Nanobody mutations against an HK97 gp10 family phage protein

A phenylalanine sits on a helix of the target, an HK97 gp10 family phage protein from Oscillospiraceae, amid aliphatic side chains and glutamates. The site takes in this helix, another helix and a loop near the start of the chain. The binder is a nanobody of 118 residues. However plausible they look, all the structures and binding effects here are computed, not measured.

Target sequence: MSETIPVDGLADAISETLRQYSDDVMDGIKKAEDITAKECKGNLTAASPVGATGKYQKGWKVTVTANTPLKKYTVIHNRQAGLTHLLENGHATRNGGRARAFPHIKPNEEKANAAFETRVEEIIRNGH

Starting nanobody: QVQLVESGGGLVQPGGSLRLSCVDSRSISRYFVKNWYRQAPGKERELVAALIGSRTTNYADSVKGRFTISRDNAKNTVYLQMRDLKPEDTAVYYCNLGGFGSRGDSPWGQGTQVTVSS

Predicted complex (target, then binder):
């Protein structure tokens, strides 16, 4: 599991296929990416374990890492980056046991991908 | 070794039919778009068919009504059914798949040759 969560990436195959559609479709897809990223951040916040400070739960941030006419990449990351792996996958405790995993990243990444795919398919069918 | 393999090409007479297959070592359901391209000698590669999302299809004008893209998730295979083949369909045909986010593009395969001549 990387320390960033890609919400979207217009891979070359996708971008090339969609180039045949109007500028309105491409604008719609870029807007759908923003909507999906905002939703994913909210879902991650809601699904995150809450410690004494709440810094992990409130630490999710959306960053657009590329935005060109044919490409847009958006990632979500946590300011408490060192905790993401430990919380998602479980970790050894100081008393010799193991804290159980709290899966929250992978389920929400899958949910975001599905939501984005649905939105893009509707945009293509509707022309916007 | 190449992880994506096209097959099903061959020599056919005009008016004939072929069904191309594309198998990727990873699940095809991970990819949002499933594309067939072709490239004739001395020409640029062109997109001839696309399956977008679950059921949206798009075709180049030159193949509309003659070619059909489909998939079988259980067999992990993308198909291109070609009917009423013409000499201008002669090309190497390539499959290329694209996914959102970390899924990215499939690798390119070596393609499968389709030759239409009498």
């Amino acid at each position: 599991m990387s320390e960033t969560i890609p919400v979207d990436g217009l891979a070359d195959a996708i971008s090339e296929t969609l180039r045949q559609y109007s500028d309105d479709v491409m604008d719609g897809i870029k807007k759908a990416e923003d909507i999906t990223a905002k939703e994913c951040k909210g879902n991650l916040t809601a699904a995150s374990p809450v410690g004494a400070t709440g810094k992990y739960q409130k630490g999710w941030k959306v960053t657009v890492t590329a935005n060109t006419p044919l490409k847009k990449y958006t990632v979500i990351h946590n300011r408490q980056a060192g905790l993401t792996h430990l919380l998602e996958n479980g970790h050894a405790t100081r008393n010799g046991g193991r804290a159980r995993a709290f899966p929250h990243i992978k389920p929400n990444e899958e949910k975001a991908n599905a939501a984005f795919e649905t939105r893009v398919e509707e945009i293509i069918r509707n022309g916007h | 070794q190449v992880q994506l393999v096209e097959s099903g090409g061959g020599l056919v007479q005009p008016g004939g039919s072929l069904r191309l297959s594309c198998v990727d070592s990873r699940s095809i359901s991970r990819y949002f778009v499933k594309n067939w391209y072709r490239q004739a000698p001395g020409k640029e590669r062109e997109l001839v068919a696309a399956l977008i999302g679950s059921r949206t299809t798009n075709y180049a004008d030159s193949v509309k009504g003659r070619f059909t893209i489909s998939r079988d998730n259980a067999k992990n295979t993308v198909y291109l059914q070609m009917r009423d083949l013409k000499p201008e369909d002669t090309a190497v045909y390539y499959c290329n798949l694209g996914g959102f986010g970390s899924r990215g593009d499939s690798p390119w395969g070596q393609g499968t040759q389709v030759t239409v001549s009498s």

Numbering runs sequentially along each chain and follows no antibody scheme. Each mutant is made from the template, meaning the best design so far, and is compared with it. Mutations are always in the binder, whose three variable loops are CDR1, CDR2 and CDR3.

1. Q: Asn58 in CDR2 hydrogen-bonds to the target's Gln20. What does mutating asparagine 58 to leucine do? A: Predicted binding stays about the same, and so does the template. Leucine packs against Gln20 instead, while some packing elsewhere is gained and some lost. Nonpolar contact apparently serves as well as a hydrogen bond here.

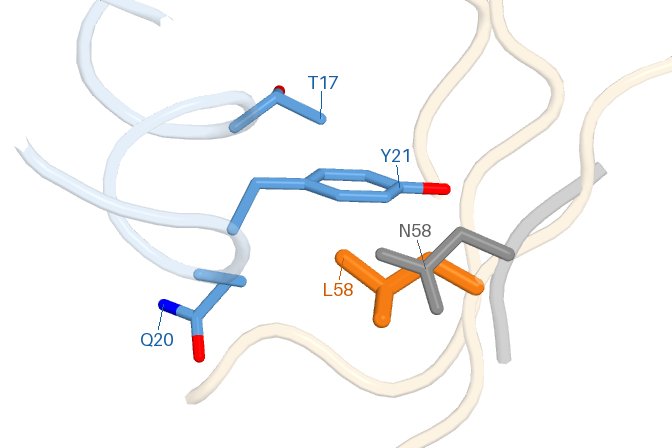
Asparagine 58 to leucine near the target's Thr17, Gln20 and Tyr21, with the old side chain gray, the new one orange and target residues blue. Throughout, dashed lines are the polar contacts of just the one model drawn; the description keeps to bonds found in a majority of the models.

2. Q: Gly98 in CDR3 only grazes the target's Ala13 and Ile14. How does glycine 98 to aspartate fare? A: It is predicted to diminish binding and is dropped. No reliable pose emerges, so the new contacts are unknown. A carboxylate pressed against nonpolar residues would probably shed water without finding a compensating partner.

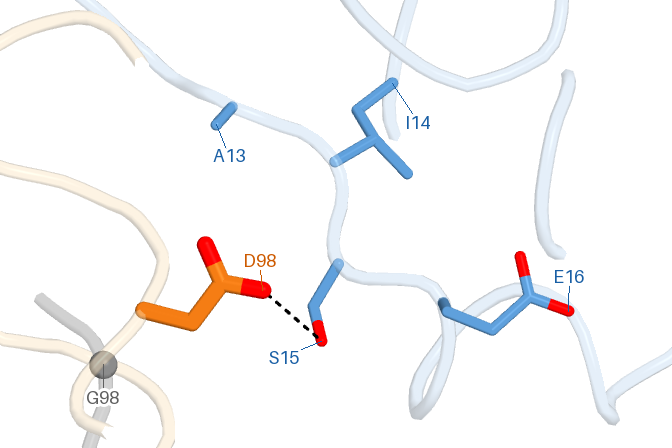
Glycine 98 to aspartate, with the target's Ala13, Ile14, Ser15 and Glu16.

3. Q: At the same lightly touching position, what about glycine 98 to asparagine? A: This mutation is predicted to boost binding, and the mutant becomes the template. Asn98 packs against the target's Ala13 and Ile14, probably filling spare room without aspartate's charge. The binder's Phe100 also reaches the target's Asp8 and Gly9, and its Arg103 forms a salt bridge with Asp8, although framework and CDR1 hydrogen bonds to the target's Glu16 and Thr17 are lost.

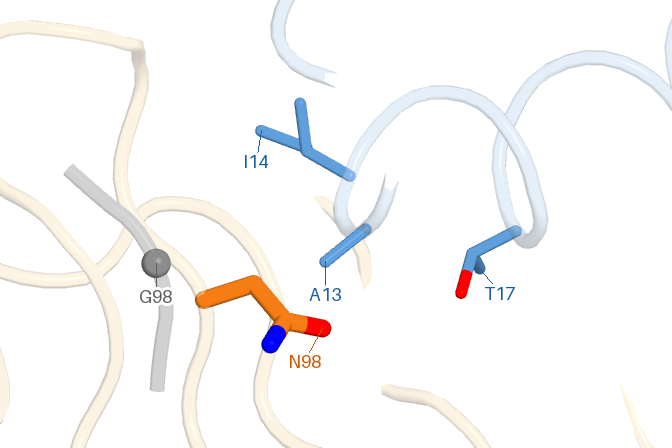
Glycine 98 to asparagine beside the target's Ala13, Ile14 and Thr17.

4. Q: Phe100 in CDR3 lies against the target's Asp8, Gly9, Leu10, Ile14, Phe116, Glu117 and Val120. What follows from phenylalanine 100 to valine? A: The change is predicted to diminish binding, so phenylalanine stays. The mutant cannot be placed with confidence. Valine is hydrophobic too, but likely too short to span the loop and both helices as the ring does.

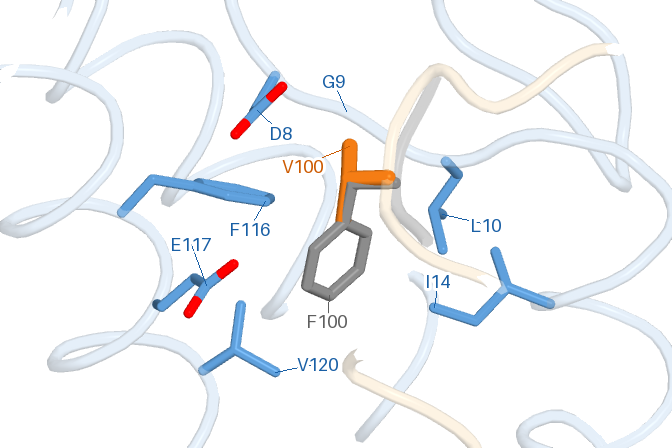
Phenylalanine 100 to valine, overlaid on the template's pose, with the target's Asp8, Gly9, Leu10, Ile14, Phe116, Glu117 and Val120.

5. Q: Ser54 in CDR2 hydrogen-bonds to the target's Glu121 through both backbone and side chain. What is the effect of serine 54 to threonine? A: Predicted binding diminishes, and serine is kept. Threonine preserves this hydrogen bonding, while the binder's Phe100 loses touch with the target's Val120. The added methyl may nudge the fit, but the contacts offer no clear explanation.

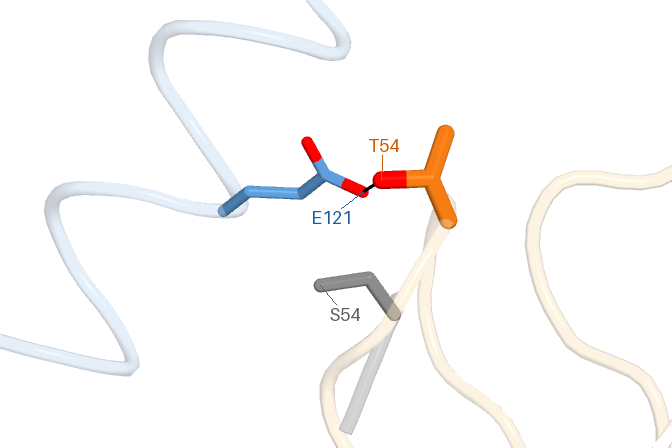
Serine 54 to threonine next to the target's Glu121.

6. Q: Arg55 in CDR2 sits close to another positive charge, the target's Arg125. What comes of arginine 55 to valine? A: Binding is predicted to be essentially unchanged, and the template keeps arginine. Valine makes no lasting contact, and the binder's Phe100 slips off the target's Leu10. The repulsion may cost little, perhaps because long, flexible arginines can turn toward water.

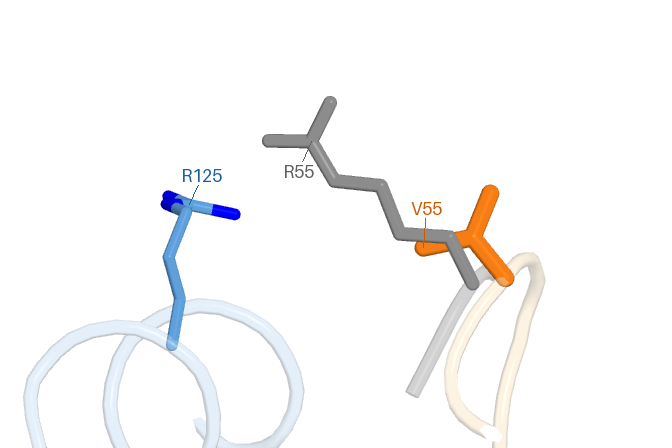
Arginine 55 to valine, shown with the target's Arg125.

7. Q: Phe100 still bridges the target's loop and helices, touching Ile14, Phe116 and Val120 among others. How does phenylalanine 100 to tyrosine compare? A: It is predicted to diminish binding sharply and is discarded. No dependable pose is found. Tyrosine adds only a hydroxyl, which suggests that the space around the ring is too tight or too nonpolar for one.

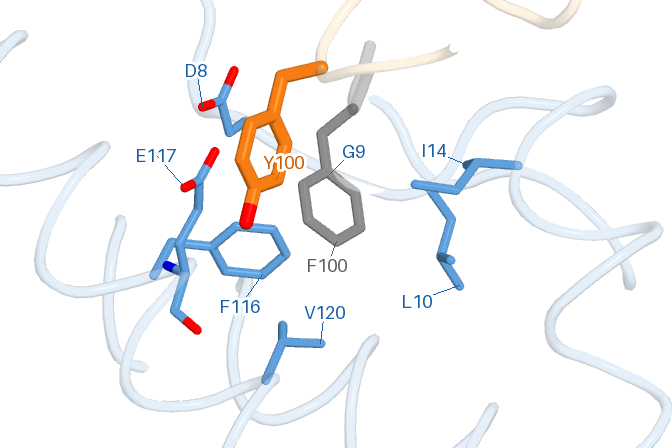
Phenylalanine 100 to tyrosine, overlaid on the template's pose, with the target's Asp8, Gly9, Leu10, Ile14, Phe116, Glu117 and Val120.

8. Q: Gly53 in CDR2 just brushes the target's Glu121. What happens with glycine 53 to valine? A: Predicted binding falls steeply, so glycine remains. The mutant's placement is uncertain. A branched side chain may crowd the helix, or prevent a backbone turn that holds the binder's Ser54 against Glu121.

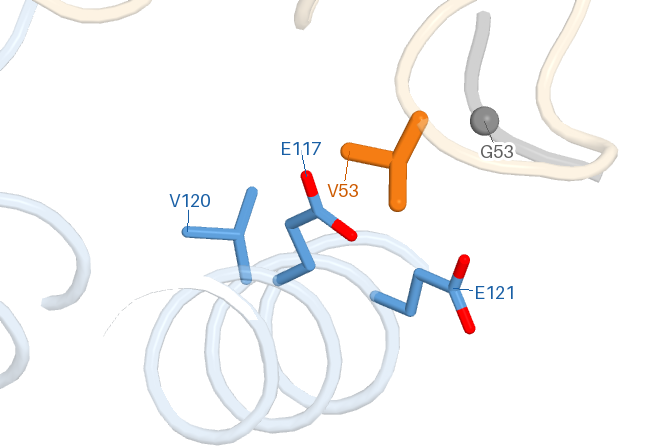
Glycine 53 to valine near the target's Glu117, Val120 and Glu121.

9. Q: Arg103 in CDR3 forms a salt bridge with the target's Asp8. Where does arginine 103 to glycine lead? A: This is predicted to diminish binding greatly, and the template stands. With no trustworthy pose, the cause can only be inferred. Glycine removes a positive charge facing an acidic surface and may also make CDR3 too flexible.

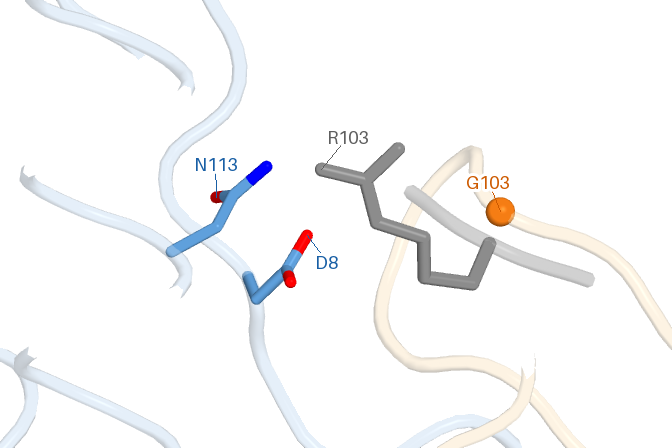
Arginine 103 to glycine, with the target's Asp8 and Asn113.

10. Q: Gly101 in CDR3 makes a backbone-to-backbone hydrogen bond with the target's Gly9. What does glycine 101 to serine bring? A: The mutation is predicted to boost binding and joins Asn98 in the template. Ser101 keeps that bond, adds side-chain hydrogen bonds to the backbone of the target's Val7 and Gly9, and packs against Gly9 and Tyr73. The backbone of the binder's Ser102 now bonds to the target's Asp8. A small hydroxyl seems well suited to this loop's exposed backbone. Meanwhile Phe100 leaves the target's Leu10 and Arg103 loses its salt bridge, so that ion pair appears dispensable in this setting.

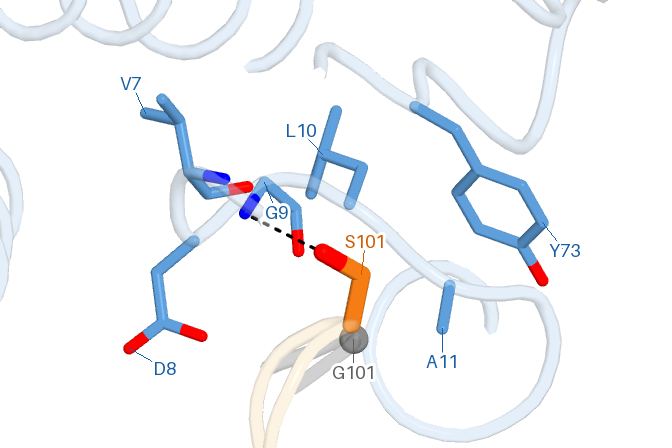
Glycine 101 to serine among the target's Val7, Asp8, Gly9, Leu10, Ala11 and Tyr73.

11. Q: With Ser101 beside it, Phe100 touches the target's Asp8, Gly9, Ile14, Phe116, Glu117 and Val120. What does phenylalanine 100 to valine do now? A: Binding is predicted to diminish markedly, and the mutant is set aside. Valine reaches only Phe116 and Glu117. The binder's Asn35 regains a hydrogen bond to the target's Thr17, but its Phe32 and Val33 both lose the target's Ile14, and Phe32 loses Ile124 too. The large ring probably supports the packing of its neighbors as well as its own.

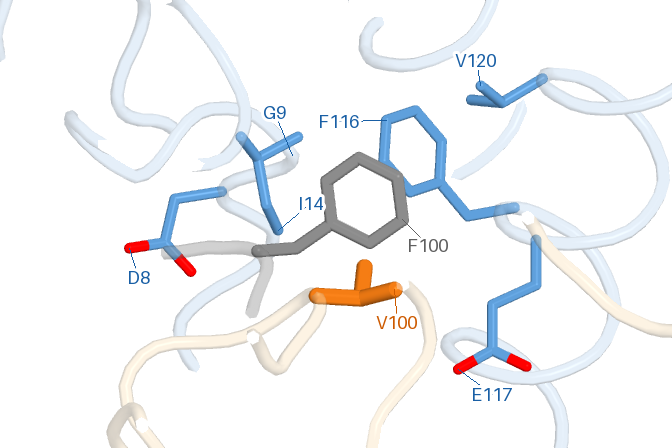
Phenylalanine 100 to valine, with the target's Asp8, Gly9, Ile14, Phe116, Glu117 and Val120.

12. Q: Phe32 in CDR1 rests on the target's Ile14, Glu117, Val120, Glu121 and Ile124. What results from phenylalanine 32 to leucine? A: A large loss of binding is predicted, so phenylalanine is retained. The binder shifts, leaving leucine on the target's Phe116 and Val120. The binder's Lys34 gains a salt bridge with the target's Glu117, but Asn98 leaves the target's Ala13, and Phe100 trades the target's Asp8 and Gly9 for Glu33. A broad, flat ring seems necessary to hold the original pose across both helices.

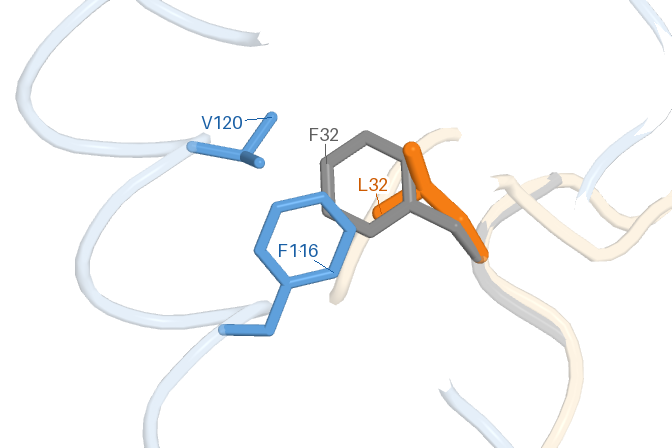
Phenylalanine 32 to leucine by the target's Phe116 and Val120, with the old binder overlaid on the new pose.

13. Q: Asn98 packs against the target's Ala13 and Ile14. How does asparagine 98 to isoleucine turn out? A: It is predicted to diminish binding severely and is not kept. No convincing pose results. Although these target residues are nonpolar, isoleucine branches close to the backbone and may not fit where asparagine's flat amide does.

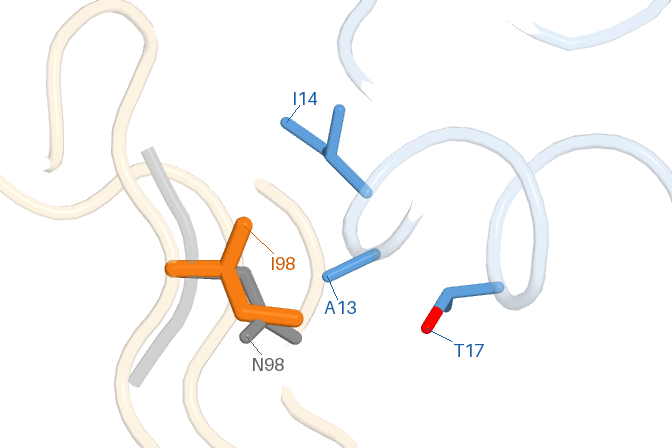
Asparagine 98 to isoleucine, overlaid on the template's pose, with the target's Ala13, Ile14 and Thr17.

14. Q: In the Ser101 template, Phe100 still lies between the target's Gly9, Ile14 and Phe116. What is the effect of phenylalanine 100 to tyrosine here? A: Once more, predicted binding drops heavily and phenylalanine stays. The pose is again unreliable. The same result in both templates suggests that the hydroxyl itself is the trouble.

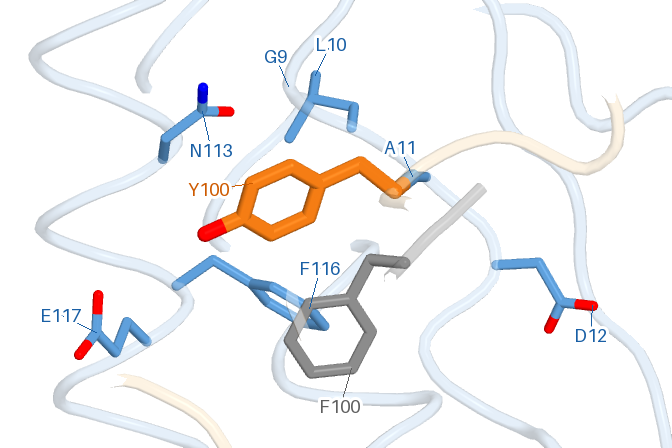
Phenylalanine 100 to tyrosine, with the target's Gly9, Leu10, Ala11, Asp12, Asn113, Phe116 and Glu117.

15. Q: Asn98 contacts the target's Ala13 and Ile14 in a template that now carries Ser101. What does asparagine 98 to glycine, the starting residue, do? A: The reversal is predicted to diminish binding greatly, so asparagine stays. Glycine hardly reaches either residue. The binder's Ser102 loses the target's Pro6, while its Leu47 and Thr56 pick up the target's Thr17 and Ile124, respectively. Asparagine likely fills a gap and steadies CDR3, a role that Ser101 does not replace.

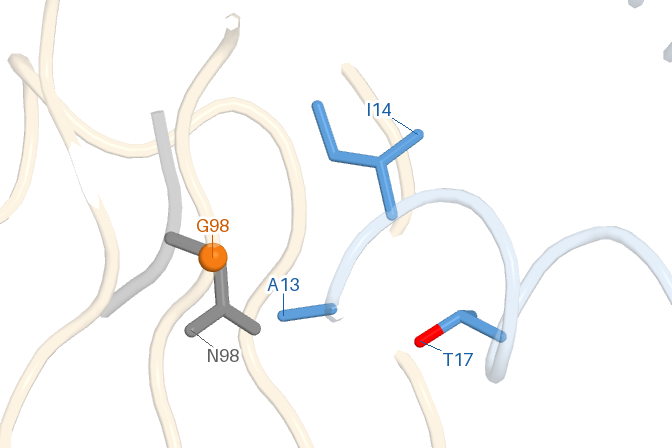
Asparagine 98 to glycine beside the target's Ala13, Ile14 and Thr17.

16. Q: Ala50 in CDR2 has no persistent contact with the target. What follows from alanine 50 to asparagine? A: This mutation is predicted to boost binding and enters the template. Asn50 only skims the target's Thr17, too little to explain the gain. It might fill space or support neighboring binder residues.

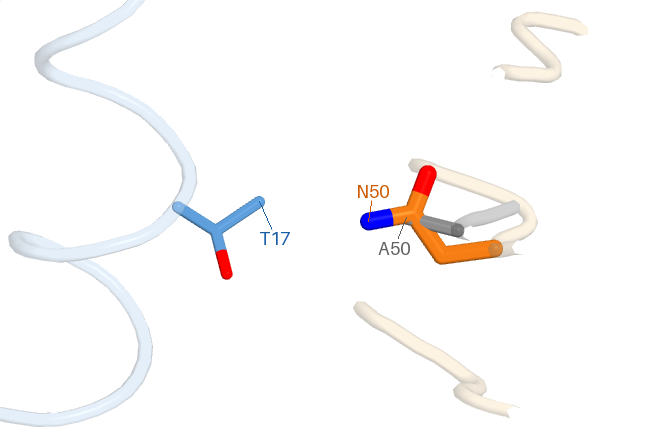
Alanine 50 to asparagine near the target's Thr17.

The best design overall combines alanine 50 to asparagine, glycine 98 to asparagine and glycine 101 to serine. It is predicted to bind far better than the starting nanobody, and its modelled interface is moderately confident.

Final nanobody: QVQLVESGGGLVQPGGSLRLSCVDSRSISRYFVKNWYRQAPGKERELVANLIGSRTTNYADSVKGRFTISRDNAKNTVYLQMRDLKPEDTAVYYCNLNGFSSRGDSPWGQGTQVTVSS

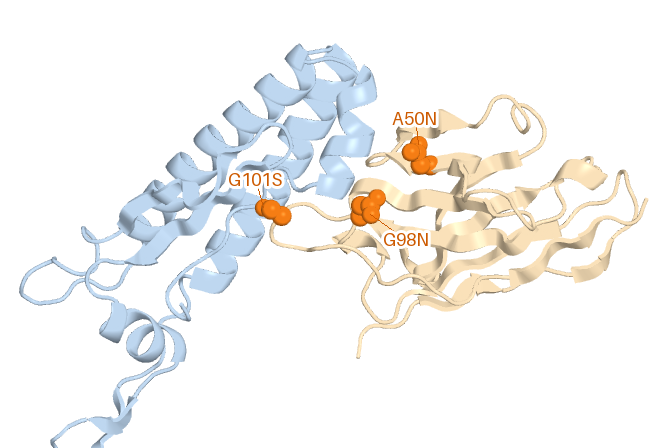
The whole final complex, with the target pale blue, the binder pale orange and side chains that differ from the start as orange spheres.

The predictions favor a binder that lays phenylalanines at positions 32 and 100 over the target's hydrophobic patch of Ile14, Phe116, Val120 and Ile124. Around this core they favor compact, uncharged polar side chains: Asn98 against the target's Ala13, Ser101 bonding to the backbone of its Val7 and Gly9, Ser54 bonding to its Glu121 and, for less clear reasons, Asn50 near its Thr17. The binder's Val33 and Ile52 add nonpolar contact along the helix bearing Thr17, and its Ser102 engages the target's Asp8. Positions 55 and 58 tolerate the substitutions tried.

The predictions weigh against leucine at 32, valine or tyrosine at 100, and glycine at 103. At 98 they disfavor a negative charge, a branched hydrophobe or no side chain at all. They also discourage branching near the target's Glu121, where Gly53 and Ser54 are best left small.